Shaping a nanobody against a YbaK domain protein

The starting design is a nanobody that rests all three of its binding loops on a YbaK/aminoacyl-tRNA synthetase-associated domain-containing protein from Actinomycetota. Every structure and outcome here is a model's prediction, and none has been checked in the lab.

Target sequence: MWPEAVERVASFLRASGLEGQLEELLAGAQVPPGLQLVATAFECEQRLVVALVPAGGTLDRRKLARAAACSELVTAQRPEFPFAGSTVLLEQTALTAPTVWLEAGTPRHVLGLAPAQLSRLTGARPADLTEESQKGGG

Starting nanobody: QVKLEESGGGLVQAGGSLRLSCAASGRTYSYPAMGWFRQTPGKERELVAAILWVIGITHYADSVKGRFTISRDNAKSTVYLQMNSLKPEDTAVYYCAAMWGFDDPDYWGPGTQVTVSS

Residues are numbered sequentially along each chain, without an antibody numbering scheme. In CDR1, Tyr29 lies against the target's Gly85, and Pro32 against its Phe12, Pro82 and Ala84. In CDR2, Leu52 covers the target's Phe12, Ala15 and Ser16, while Val54 and Ile55 reach its helix at Arg120 to Thr122. CDR3 follows the target's first helix, where Gly101 and Asp104 hydrogen-bond to Ser11 and Asp106 forms a salt bridge with Arg8.

Each trial makes two substitutions in the parent sequence, meaning the best design so far, and is compared with it.

Q: Would phenylalanine in place of both Tyr29 and Leu52 make the binder better?

A: Probably not; it looks far worse. Phe29, lacking tyrosine's hydroxyl, only grazes the target's Gly85. Phe52 meets the same target residues as leucine, but Gly101 and Asp104 lose their hydrogen bonds to the target's Ser11. The bulkier ring may shift how the binder sits.

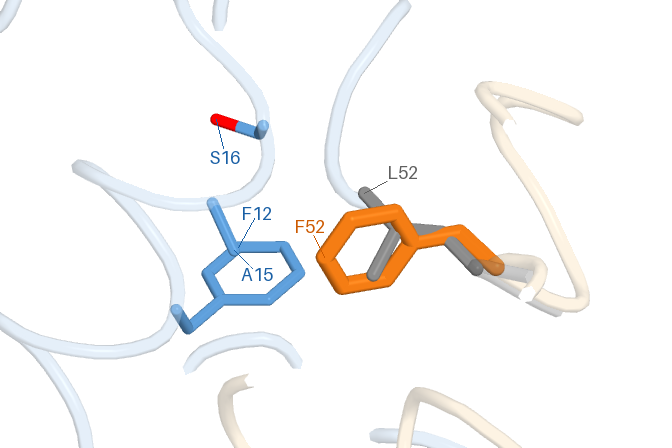
Phenylalanine in place of Leu52 beside the target's Phe12, Ala15 and Ser16, with the old side chain gray, the new one orange and target residues blue. The close-ups each come from a single predicted structure, whose polar contacts are dashed; the description keeps to bonds found in a majority of the models.

Q: How does valine in place of Leu52, with methionine in place of Phe102, look for binding?

A: Poor; predicted binding deteriorates sharply. The shorter valine no longer reaches the target's Ser16, and methionine hardly touches the Ala15 that the CDR3 ring covered. Gly101's hydrogen bond also goes. Both substitutions thin the packing on one helix, which may outweigh Trp53's new contacts with the target's Ala84 and Gly85.

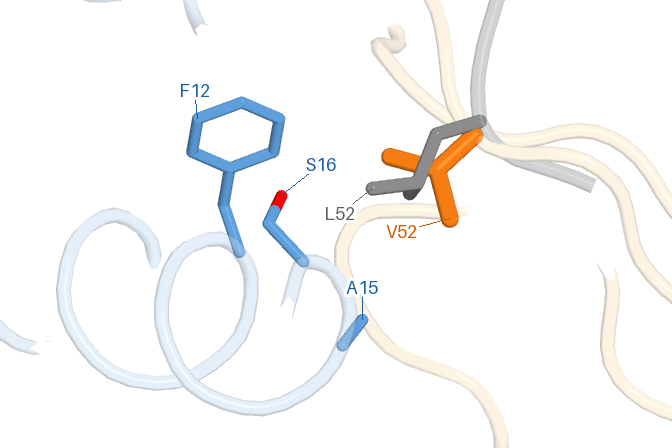
Valine in place of Leu52, with the target's Phe12, Ala15 and Ser16.

Q: With phenylalanine in place of Leu52 and isoleucine in place of Gly101, how well does this binder bind?

A: Probably far less well than before. The model finds no reliable way to seat it, so there are no new contacts to read. Gly101's backbone lies against the target's Ser11 in the parent, and a branched side chain could crowd that approach.

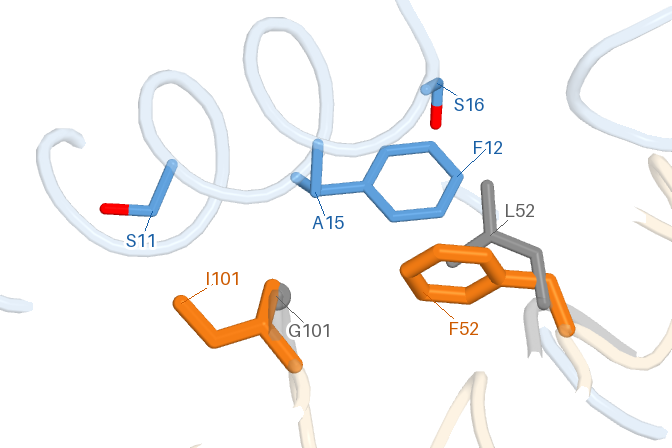
Phenylalanine in place of Leu52 and isoleucine in place of Gly101, with the target's Ser11, Phe12, Ala15 and Ser16.

Q: Would phenylalanine in place of Ser30 and histidine in place of Gly101 improve the binder?

A: Probably not; it looks worse. Phe30 reaches the target's Pro79, and His101 hydrogen-bonds to its Glu4 and Ser11 while lying against Glu7 and Arg8. Yet Asp104 loses its bond to the target's Ser11, and Pro32 leaves Ala84. The new contacts may come at the cost of the original fit.

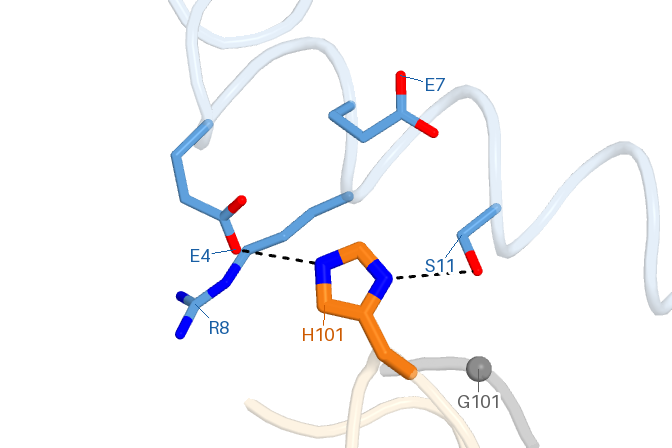
Histidine in place of Gly101 by the target's Glu4, Glu7, Arg8 and Ser11, with the old binder laid onto the new pose.

Q: How does phenylalanine in place of both Tyr31 and Leu52 look for binding?

A: Poor, with a large predicted decline. Position 31 only brushes the target's Ala84 with either ring. Phe52 keeps leucine's partners, but Ile57 leaves the target's Ser16 and both hydrogen bonds to its Ser11 disappear. Those bonds also went in the first trial, casting suspicion on the shared Phe52.

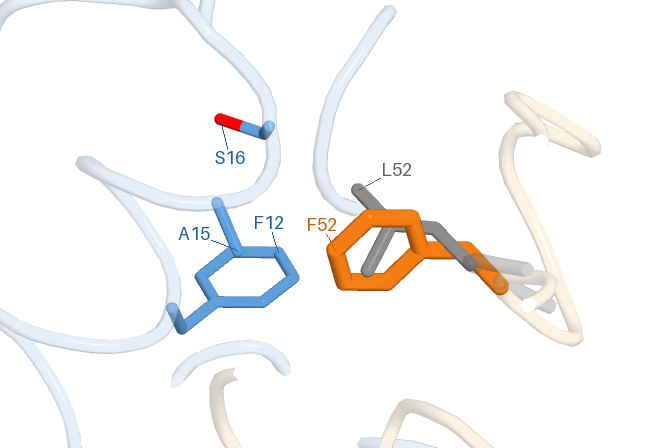
Phenylalanine in place of Leu52, with the target's Phe12, Ala15 and Ser16.

Q: With arginine in place of Ser30 and lysine in place of Ile57, how well does this binder bind?

A: Probably better than before. Arg30, like serine, scarcely meets the target's Ala84. Lys57 keeps isoleucine's contact with the target's Ser16 and adds a hydrogen bond to the backbone of Ala15, while Trp100 gains the target's Phe81. Exposed carbonyls at a helix end suit lysine's amine, making it the likelier contributor. Both substitutions enter the parent sequence.

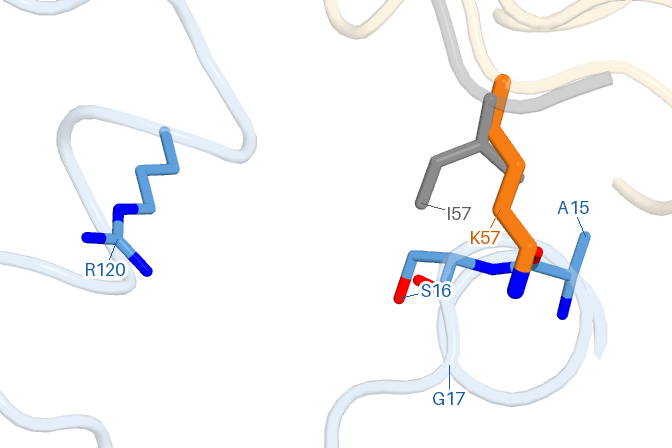
Lysine in place of Ile57, with the target's Ala15, Ser16, Gly17 and Arg120.

Q: Would isoleucine in place of Met99 and tyrosine in place of Asp104 make the binder better?

A: Probably not; it looks worse. Asp104 only grazes the target's Ser11 in this parent, whereas tyrosine lies along Glu7, Arg8 and Ser11 and hydrogen-bonds to Glu4. Asp103 gains bonds to the target's Ser11 and Arg14. However, Lys57's hydrogen bond goes, and Pro32 and Trp100 each lose a contact. Neither side chain at 99 steadily touches the target, so any effect there is probably indirect.

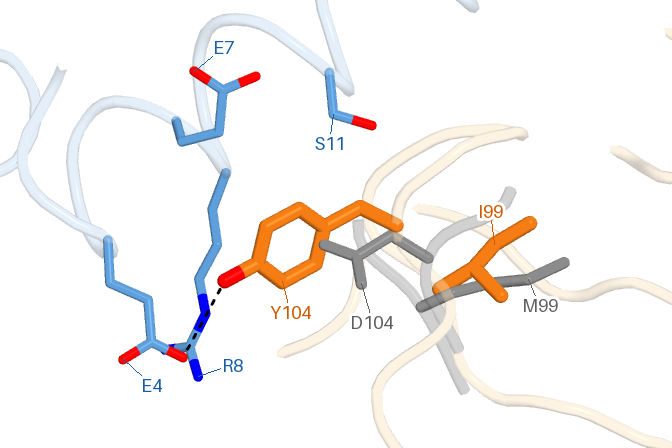
Tyrosine in place of Asp104 and isoleucine in place of Met99, with the target's Glu4, Glu7, Arg8 and Ser11.

Q: How does phenylalanine in place of Leu52, with alanine in place of Val54, look for binding?

A: Poor; modelled binding falls steeply. Both positions keep their partners, with alanine still on the target's Thr122. But Ile55 trades the target's Ser16 for Arg120, and Lys57 loses its bond to Ala15, suggesting that CDR2 settles differently.

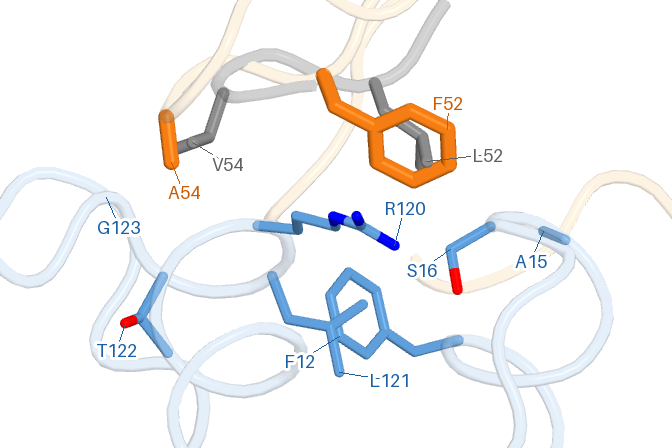
Phenylalanine in place of Leu52 and alanine in place of Val54, with target residues including Phe12, Ala15, Ser16 and Thr122.

Q: With asparagine in place of Leu52 and arginine in place of Asp103, how well does this binder bind?

A: Probably much less well, and no dependable bound arrangement emerges. Asparagine would put a polar amide on the target's greasy Phe12 and Ala15. Arginine replaces an acid that lightly touches the target's Ser11, and could be repelled by its nearby Arg14.

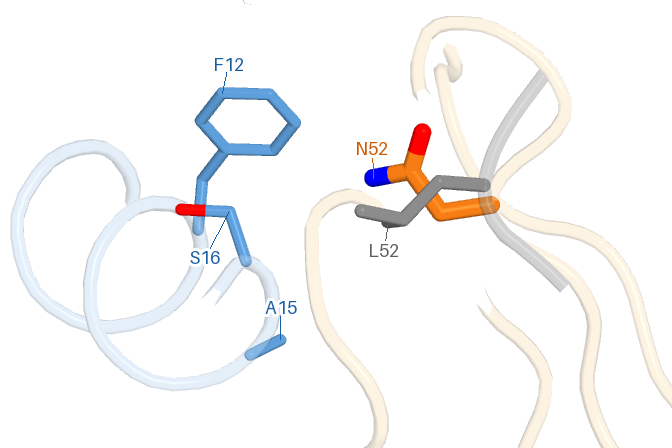
Asparagine in place of Leu52, with the target's Phe12, Ala15 and Ser16.

Q: Would threonine in place of Val54 and tryptophan in place of Asp103 improve the binder?

A: Probably not; it looks far worse. Threonine stays on the target's Thr122, and its hydroxyl allows a hydrogen bond to the backbone of Leu121. Trp103 finds no lasting partner, and Trp100 slips off the target's Phe81. These modest changes do not explain so large a drop.

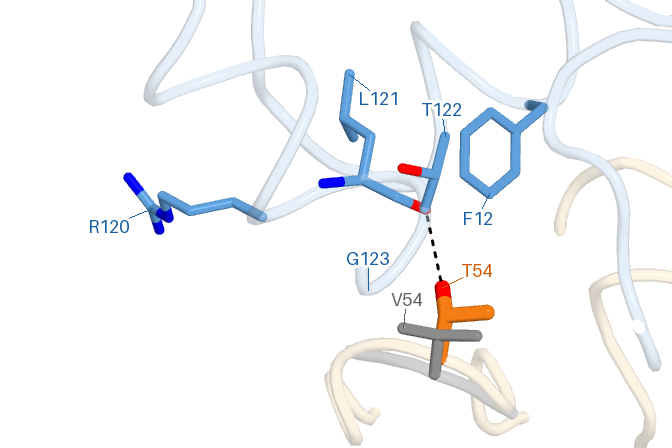
Threonine in place of Val54, with target residues including Arg120, Leu121 and Thr122.

Q: How does phenylalanine in place of Trp53, with tyrosine in place of Asp104, look for binding?

A: Promising: predicted binding improves. Neither ring at 53 has a steady target contact. Tyr104 spreads over the target's Glu7, Arg8 and Ser11, whose side chains offer a broad ring more surface than aspartate could use. Asp103 gains a hydrogen bond to the target's Ser11 and a salt bridge with Arg14.

Lys57 stops resting on the target's Ser16 and Trp100 leaves Phe81, but the lysine's hydrogen bond survives. Since tyrosine fared worse alongside Ile99, the accompanying substitution seems to matter. Phe53 and Tyr104 join the parent sequence.

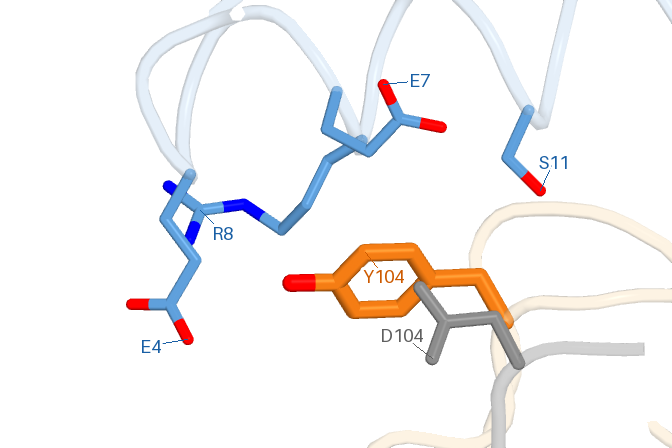
Tyrosine in place of Asp104, with the target's Glu4, Glu7, Arg8 and Ser11.

Q: With tryptophan in place of Arg30 and tyrosine in place of Trp100, how well does this binder bind?

A: Probably less well than before. Trp30 rests on the target's Ala84, which arginine only skimmed. Tyr100 keeps the target's Arg8 and Pro82 and adds Phe12, and Asp106 pairs with Arg8, though Tyr104 loses Ser11. The contacts give no clear reason; perhaps tryptophan's larger ring fills the space at 100 better.

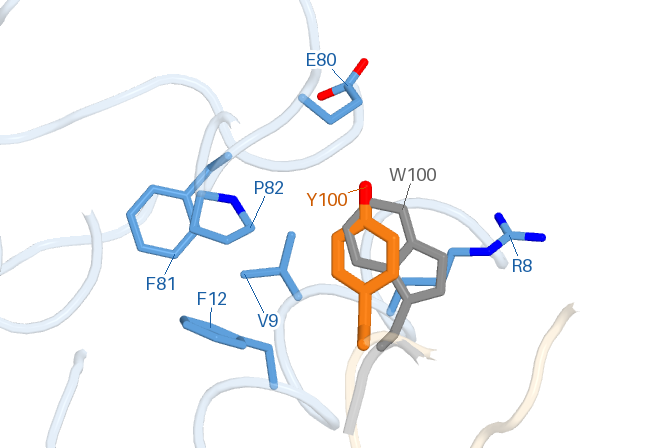
Tyrosine in place of Trp100, with target residues including Arg8, Phe12, Phe81 and Pro82.

Q: Would leucine in place of Ile55 and isoleucine in place of Tyr104 make the binder better?

A: Probably not; it looks worse. Leu55 keeps the target's Ser16 but exchanges hydrophobic Leu121 for Arg120. Ile104 touches the target's Glu7 and Ser11 yet misses Arg8, which forms a salt bridge with Asp106. That bridge apparently cannot make up for the lost packing.

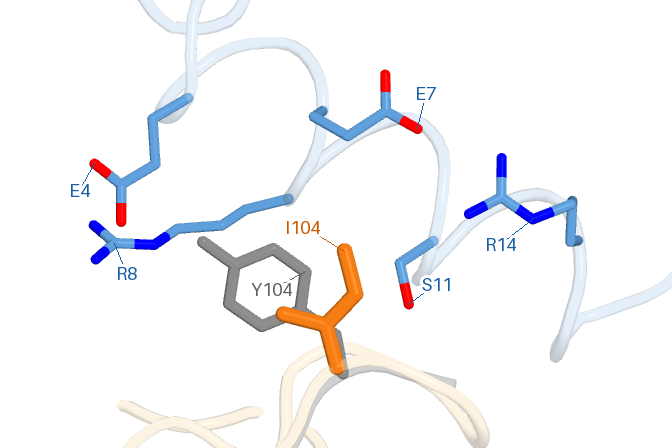
Isoleucine in place of Tyr104, with target residues including Glu7, Arg8 and Ser11.

Q: How does arginine in place of Tyr31, with valine in place of Pro32, look for binding?

A: Poor; binding is expected to weaken greatly. Position 31 stays marginal, and valine keeps the target's Phe12 and Pro82 but loses Ala84. In CDR2, Leu52 comes off the target's Phe12 and Ile55 off Leu121. Proline's rigid ring may help hold these neighboring loops in position.

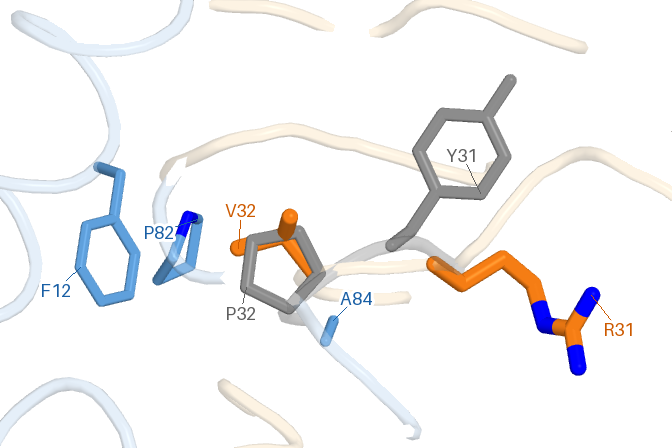
Valine in place of Pro32 and arginine in place of Tyr31, with the target's Phe12, Pro82 and Ala84.

Q: With serine in place of Asp103 and isoleucine in place of Tyr104, how well does this binder bind?

A: Probably far less well. Short, uncharged serine gives up the salt bridge with the target's Arg14 and the hydrogen bond to Ser11. Ile104 holds none of tyrosine's contacts steadily, and Gly101's bond goes too. CDR3 seems to lose much of its grip on the helix, despite small gains at Val54, Lys57 and Trp100.

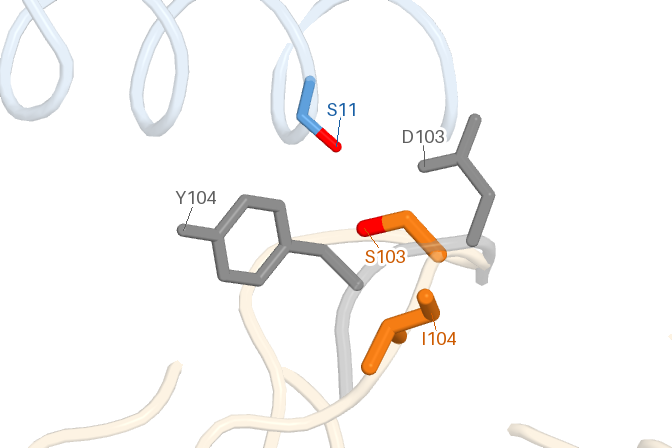
Isoleucine in place of Tyr104 and serine in place of Asp103 near the target's Ser11, with the old binder laid onto the new pose.

Q: Would asparagine in place of Gly101 and glycine in place of Asp103 improve the binder?

A: Probably not; it looks far worse, and the model cannot place it with confidence. Both original residues bond to the target's Ser11. Asparagine adds bulk where the backbone comes close, while glycine removes the acid facing the target's Arg14 and may loosen the loop.

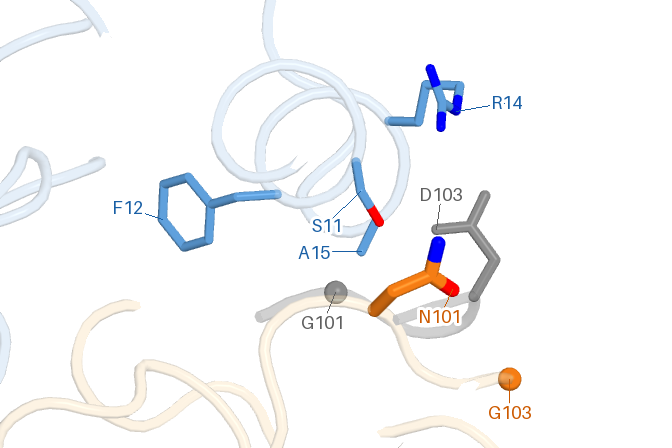
Asparagine in place of Gly101 and glycine in place of Asp103, with the target's Ser11, Phe12, Arg14 and Ala15.

The best design overall carries Arg30, Phe53, Lys57 and Tyr104. It is predicted to bind far better than the starting nanobody, with a confidently modelled interface.

Final sequence: QVKLEESGGGLVQAGGSLRLSCAASGRTYRYPAMGWFRQTPGKERELVAAILFVIGKTHYADSVKGRFTISRDNAKSTVYLQMNSLKPEDTAVYYCAAMWGFDYPDYWGPGTQVTVSS

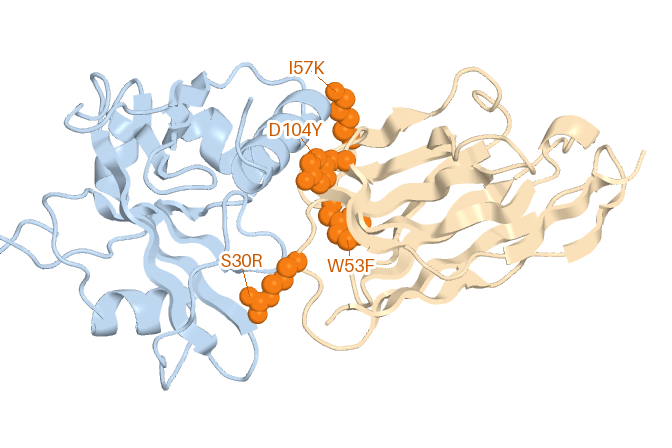
The whole final complex, with the target pale blue, the binder pale orange and side chains that differ from the start as orange spheres.

Because substitutions came in pairs, the lessons for single positions are inferences. The predictions favor a snug hydrophobic fit around the target's Phe12, supplied by the binder's rigid Pro32 and medium-sized Leu52. Every design with a larger, smaller or polar residue at 52 fares far worse. Alongside, Val54 and Ile55 cover the target's Thr122 and Leu121, and Lys57 donates a hydrogen bond to its Ala15 backbone.

In CDR3, the predictions favor aromatic rings laid along the target's first helix: Trp100 between Arg8 and Pro82, Phe102 on Ala15, and Tyr104 across Glu7, Arg8 and Ser11. Between them belong a glycine at 101, whose backbone reaches the target's Ser11, and an aspartate at 103 for its Ser11 and Arg14. They argue against adding a side chain at 101, removing the acid at 103, or accepting new contacts that disturb the existing fit.